A tryptophan, the only one in the chain, lies on a strand beside a helix that mixes aliphatic side chains with lysines. Together they form much of the binding site on a Roadblock/LAMTOR2 domain-containing protein from unclassified Candidatus Bathyarchaeota. The binder is a helical miniprotein of 63 residues. All structures and binding changes described here are computed predictions, not experimental observations.

Target sequence: MSREERVLEALKESEDGLTIQEVIRKTGISKTAAIKYLATFKMAGKADFVESGPTRLWRLVTHKRVKKPSGKGGILKSLLRELTERADLTGSAIVKGEGVVLAAVLPKNMDYDKLETLASSLMRAGVRSIELAGMERFEEITVKGSKGRILALNEDGTFLIAFCKPDTMLGSVKLEMEELSKRIREALDSE

Starting binder: SRRERRLARRFEREFREAMRSGDDEEYAFLLIKIYEAIEIYGNEDLKALRDRFIEAMEEEDDQ

A model of the two together, with the target as the first chain:
């Protein structure tokens, strides 16, 4: 029986879950191996832990709650993929107000450095322009080029960016992005 | 990128803190965060950090 299988069997046999120390004791594998397998199982959605005071109890996921991407970044990436596909975008991103990328579906010929620079530039231009014009809060910006369009919405400091084809109907994209913003807020608030 | 470098520096700090504590749950928590960051960014520096963290834990096991 492989070390991986021994960890799964130990979790399966436990009704209330196991601490990492208990997994090590039951399986006889090294501490590092147990930690690696448990972390991998959590990333895959096969195992999770619950907190009981200072203690974390690891157990198999017994209900069908699929966390394809693990953690908030993975959830956000999954939401962006859905948006990108539904709205036929060339890319999309979620960026915090200081230019920090939370998640992205990168367009062709773009990397994370260019994306951060682009997002920072759009945000600064929008905020500065609205401030100088006395219009208070920057809400959205559209940049139209000959080979593409960029639509960015400011949702309370979270910047949602869509990279669109040159003939994309931006009204429909904006509606999809507003719906996504609700789901992003829910994902960020839940954990 | 700037975000990736900031994240890597944060993980280096957390790595040192986890090694100082020796707390298995902190090791697991940090490893999960590093895996999540690698999934998002695919950055080779983050993968190297992961490997160094795992190696340090393995050295601890051997002692």
């Amino acid at each position: 029986m492989s070390r991986e299988e021994r960890v799964l069997e130990a979790l399966k046999e436990s009704e209330d879950g196991l601490t990492i120390q208990e997994v090590i004791r039951k399986t006889g594998i090294s501490k590092t191996a147990a930690i690696k397998y448990l972390a991998t199982f959590k990333m895959a959605g096969k195992a999770d832990f619950v907190e009981s005071g200072p203690t974390r109890l690891w157990r198999l996921v017994t209900h069908k709650r699929v966390k394809k991407p693990s953690g908030k970044g993975g959830i956000l990436k999954s939401l962006l993929r859905e948006l990108t596909e539904r709205a036929d975008l060339t890319g999309s991103a979620i960026v915090k107000g200081e230019g920090v990328v939370l998640a992205a579906v990168l367009p062709k010929n773009m990397d994370y450095d260019k994306l951060e620079t682009l997002a920072s530039s759009l945000m600064r231009a929008g905020v500065r322009s609205i401030e100088l014009a006395g219009m208070e809060r920057f809400e959205e910006i559209t940049v139209k080029g000959s080979k593409g369009r960029i639509l960015a919405l400011n949702e309370d400091g979270t910047f949602l960016i869509a990279f669109c084809k040159p003939d994309t109907m931006l009204g429909s994209v904006k509606l999809e992005m507003e719906e996504l913003s609700k789901r992003i807020r829910e994902a960020l608030d839940s954990e | 990128s700037r975000r990736e470098r900031r994240l890597a520096r944060r993980f280096e700090r957390e790595f040192r803190e986890a090694m100082r504590s020796g707390d298995d749950e902190e090791y697991a928590f940090l490893l999960i965060k590093i895996y999540e960051a690698i999934e998002i960014y695919g950055n080779e520096d983050l993968k190297a950090l992961r490997d160094r963290f795992i190696e340090a834990m393995e050295e601890e096991d051997d002692q």

The binder's second helix lies along target I35, A39 and M43, with one end near the target's tryptophan, W58. Its third helix meets target K31, T32 and K36. Each step edits the working design, the best so far, and is compared with it.

## Step 1: M57H

Grafting M57H onto the working design is predicted to loosen its grip. In the third helix, methionine rests on target T32 and forms a backbone hydrogen bond to it. Histidine adds another hydrogen bond and reaches target K31, but the binder shifts, and its E58 and E60 lose their salt bridges to target K36 and K31. The local gain probably costs more nearby, and methionine stays.

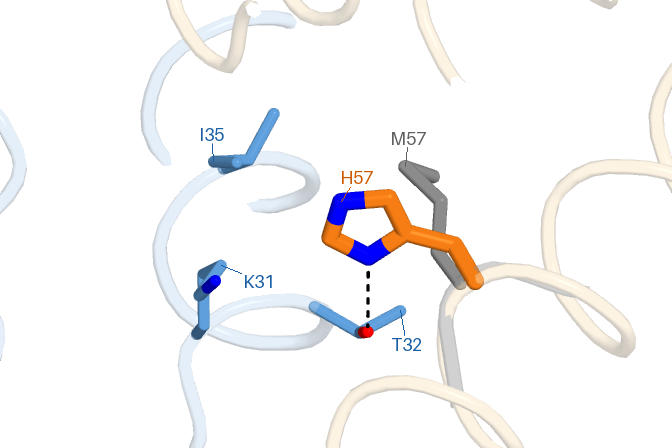
M57H beside target K31, T32 and I35, with the old side chain gray, the new one orange and target residues blue. Each close-up shows one of several predicted models, with close polar atoms joined by dashes; the text counts only contacts that most of the models share.

## Step 2: A28L

Predicted affinity for the A28L variant goes up. Alanine, in the second helix, only grazes target I20, I35 and W58. Leucine presses against these and reaches L38 and A39 as well, apparently filling a hydrophobic pocket that a methyl group leaves mostly empty. The edit joins the working design.

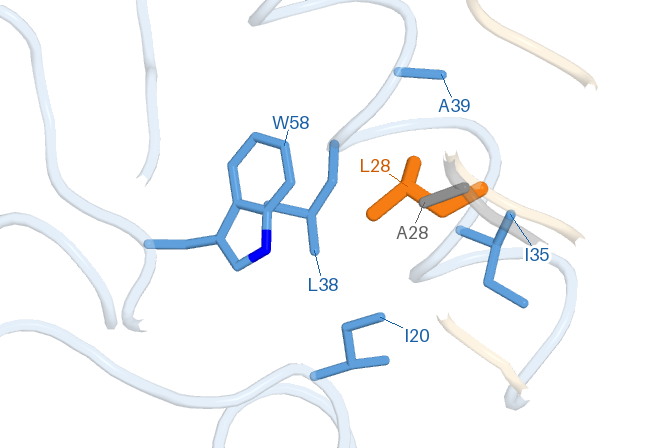
A28L among target I20, I35, L38, A39 and W58.

## Step 3: L31Y

The L31Y edit compromises predicted affinity. Either side chain lies against target K36 and A39, but with tyrosine, binder Y35, E36 and I54 lose their packing on target A39, M43 and K36 respectively. The larger ring may disturb its neighbors' fit, and leucine is retained.

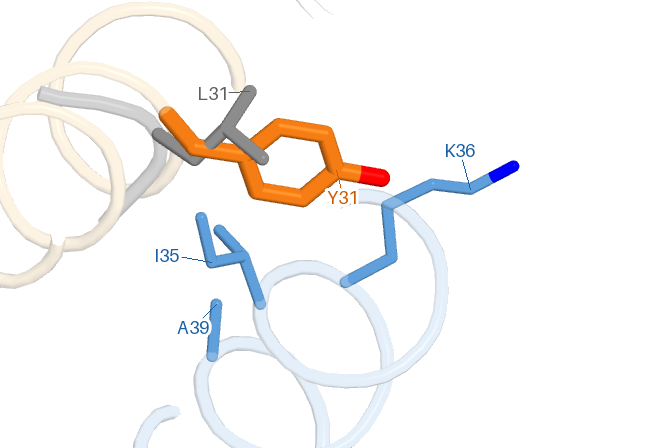
L31Y near target I35, K36 and A39.

## Step 4: R2E+Y35L

Grafting R2E+Y35L onto the working design leaves its modelled grip about the same. Position 2, in the first helix, has no lasting contact with either charge. In the second helix, leucine covers target A39 and M43 just as tyrosine does, suggesting that this patch needs no aromatic ring. Neither edit is adopted.

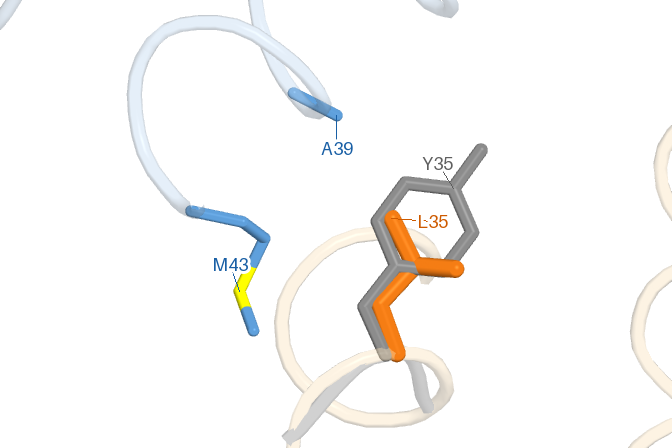
Y35L against target A39 and M43.

## Step 5: R2M+Y27F+M57F+D61P

Predicted affinity for the R2M+Y27F+M57F+D61P variant goes down. Position 2 remains out of contact, and F27 meets target I35 as tyrosine does. F57 spreads over target K31, T32 and I35 but lacks methionine's backbone hydrogen bond, while proline removes the hydrogen bonds from binder D61 to target T32. The binder shifts and loses salt bridges to target K31 and K36. Lost polar anchoring is a plausible cause, though no single edit can be blamed, and the set is dropped.

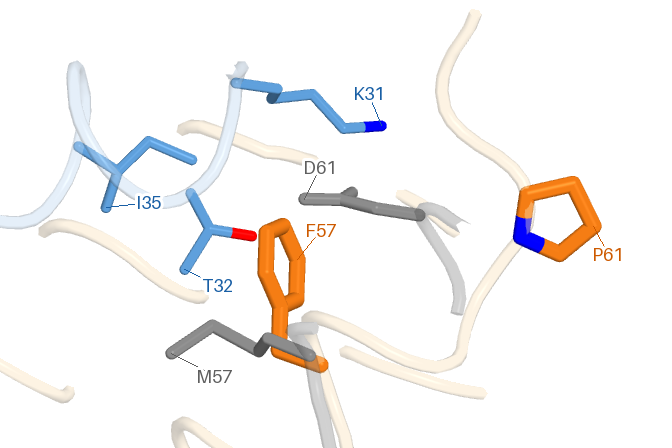
M57F and D61P near target K31, T32 and I35.

## Step 6: R3A

The R3A edit spares predicted affinity. Although binder R3 touches target V101 in the starting model, it has no persistent partner in the working design, and neither has alanine. The long, charged side chain seems dispensable, but without a gain the edit is not kept.

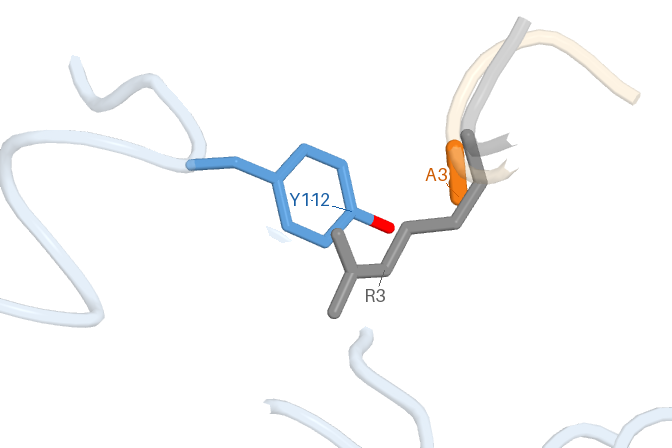
R3A with target Y112.

## Step 7: D24L+Y35W+I54L+E58Y

Adding D24L+Y35W+I54L+E58Y to the working design weakens its computed hold. At the start of the second helix, L24 gains nonpolar contact but gives up aspartate's salt bridge to target K31 and hydrogen bond to Q21. W35 extends to target T40. In the third helix, L54 only brushes target K36, and Y58 cannot replace glutamate's salt bridge to it. Trading acids for hydrophobic bulk probably suits this lysine-bearing surface poorly, although the effects cannot be separated. All are discarded.

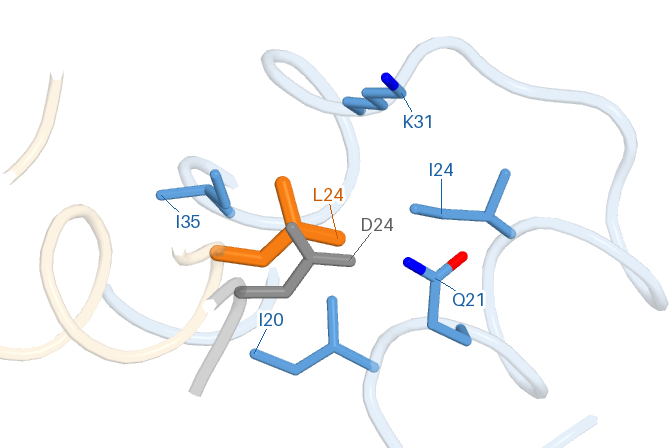
D24L among target I20, Q21, I24, K31 and I35.

## Step 8: L28M

Predicted affinity for the L28M variant falls sharply. Methionine touches the same target residues as leucine, namely I20, I35, L38, A39 and W58, so the contacts alone do not explain the loss. Branched leucine may fill the pocket more snugly than a slender, flexible chain, and it stays.

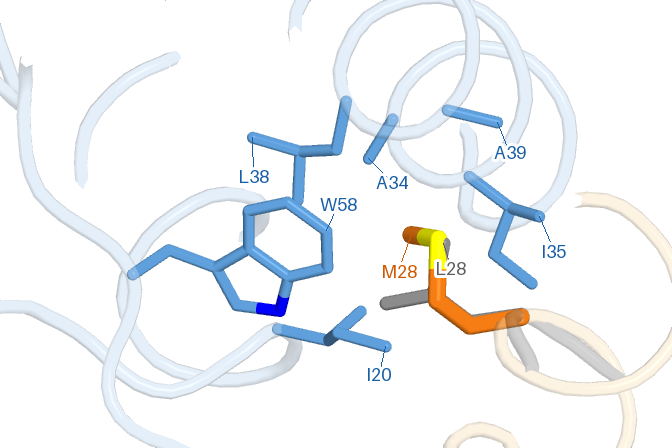
L28M among target I20, A34, I35, L38, A39 and W58.

## Step 9: Y35V

The Y35V edit lowers predicted affinity. Valine still touches target M43 but no longer reaches A39. Since leucine spans both and is tolerated in step 4, reach is the likely requirement, though valine's poorer fit to a helix may also count. Tyrosine remains.

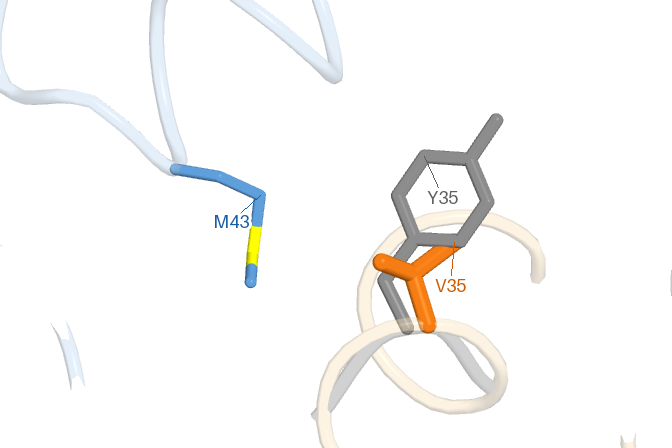
Y35V beside target M43.

## Step 10: I54P+D61Y

Grafting I54P+D61Y onto the working design is predicted to loosen its grip greatly. The variant cannot be placed reliably on the target, so its contacts are unknown. Before the edits, binder I54 rests on target K36 and D61 hydrogen-bonds to target T32. Proline could break the third helix, and tyrosine could forfeit those bonds. Neither is carried forward.

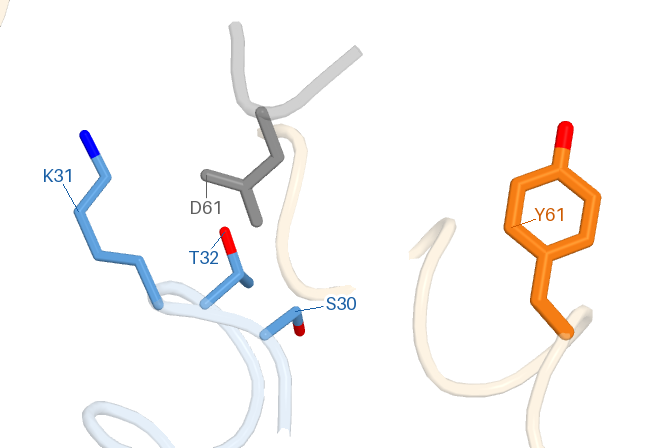
D61Y near target S30, K31 and T32, with the variant laid onto the earlier design's pose.

## Step 11: R3A+L7R

Predicted affinity for the R3A+L7R variant rises. Position 3 still has no stable contact, while arginine at 7 brings the first helix just within reach of target E116, which leucine does not engage. The binder resettles, adding contacts from its Y27 to target K31 and its L31 to target I35. Because R3A alone is neutral, L7R is the likelier source of the gain, perhaps through charge attraction. Both edits enter the working design.

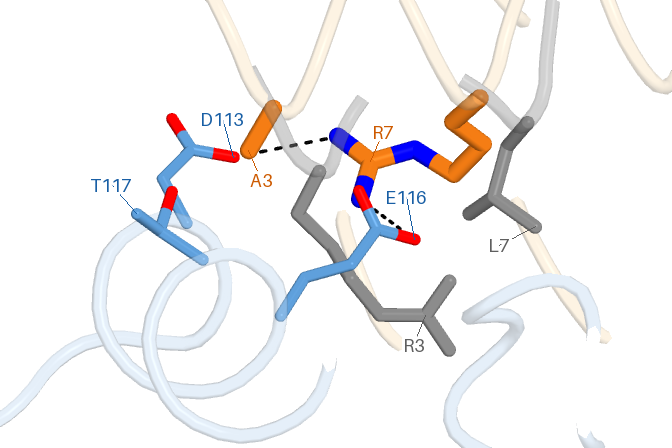
R3A and L7R near target D113, E116 and T117.

## Step 12: R7M+R10E+Y27R+D61E

The R7M+R10E+Y27R+D61E edits leave predicted affinity roughly where it is. M7 loses the light touch on target E116, and position 10 stays out of contact. R27 gives up tyrosine's packing on target K31 and scarcely meets I35. Meanwhile E61 keeps the hydrogen bonds to target T32 and adds one to the K31 backbone. Gains and losses may cancel, and the working design is unchanged.

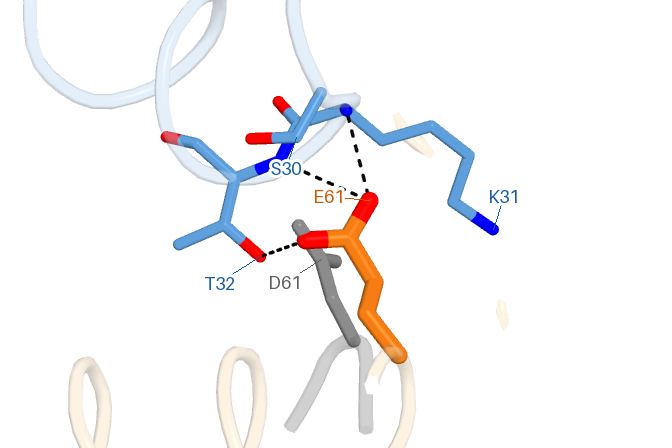
D61E beside target S30, K31 and T32.

## Step 13: E25D+F29M+A48R+D61E

Grafting E25D+F29M+A48R+D61E onto the working design improves its predicted grip. In the second helix, D25 keeps the salt bridge to target R56 but leaves I20. M29 retains phenylalanine's contacts with target F49 and R56 and adds W58, which binder I32 now also reaches. Position 48 has no regular partner before or after.

The longer E61 lies against target S30 and K31 and hydrogen-bonds to the K31 and T32 backbone and the T32 side chain. Such backbone groups at the start of a helix are natural partners for a carboxylate. This bonding and the fuller cover of W58 may both help, but no edit is isolated. The whole set is adopted.

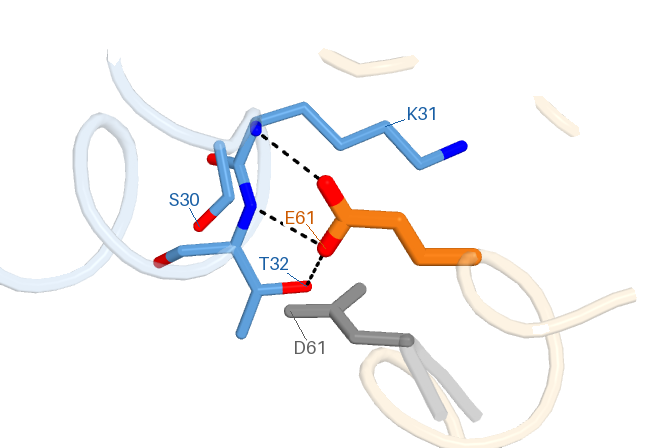
D61E with target S30, K31 and T32.

## Step 14: E39K+E61F

Predicted affinity for the E39K+E61F variant drops. Position 39, in the second helix, only skims target M43 with either charge. F61 touches target K31, but its ring cannot reproduce glutamate's hydrogen bonds. Binder D62 picks up a bond to target T32 as the binder moves, while D25 loses target R56. The missing carboxylate at 61 is the more likely cause, and both edits are left behind.

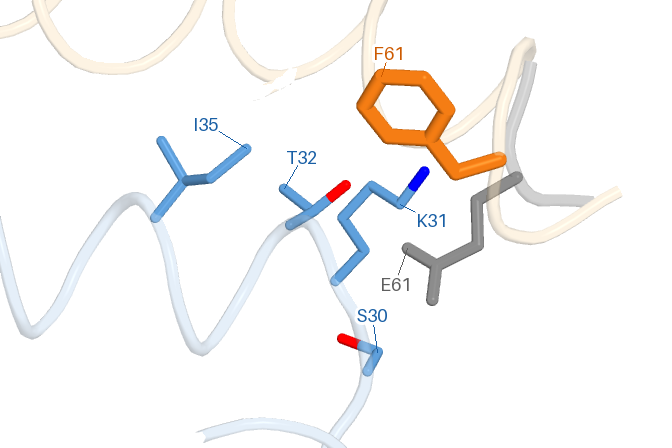
E61F near target S30, K31, T32 and I35.

## Step 15: M57A

The M57A edit severely compromises predicted affinity. Methionine now spans target T32 and I35, whereas alanine reaches only T32, and the binder shifts. The long side chain probably braces the third helix against the target's hydrophobic surface, so it is retained.

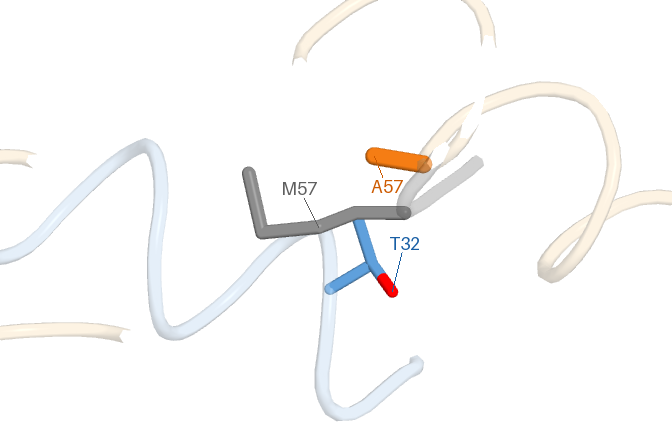
M57A beside target T32.

## What the target asks of a binder

The best design overall comes from step 13 and carries R3A+L7R+E25D+A28L+F29M+A48R+D61E. It is predicted to bind far better than the starting design, with a confidently modelled interface.

Final binder: SRAERRRARRFEREFREAMRSGDDDEYLMLLIKIYEAIEIYGNEDLKRLRDRFIEAMEEEEDQ

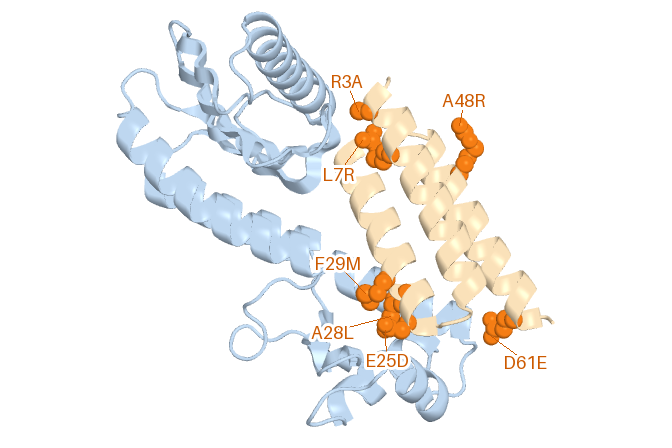
The whole final complex, with the target pale blue, the binder pale orange and side chains that differ from the start as orange spheres.

The predictions favor a closely fitted hydrophobic center. Binder position 28 calls for leucine in the pocket between target I20, I35, L38, A39 and W58, with M29 and I32 alongside. Position 31 prefers leucine to tyrosine, and 35 needs enough reach to span target A39 and M43, as tyrosine or leucine does. At 57, methionine fares better than alanine or histidine.

Around this center, the models favor complementary charge: acids at binder 24 and 60 for target K31, an acid at 25 for target R56, and arginine at 7, which forms a salt bridge with target E116 in the final complex. A carboxylate at 61 suits the backbone of target K31 and T32. The changes to avoid, on these predictions, are shrinking the side chains that fill the center, swapping leucine 28 for methionine, and probably putting proline in the third helix or replacing the anchoring acids with hydrophobic groups.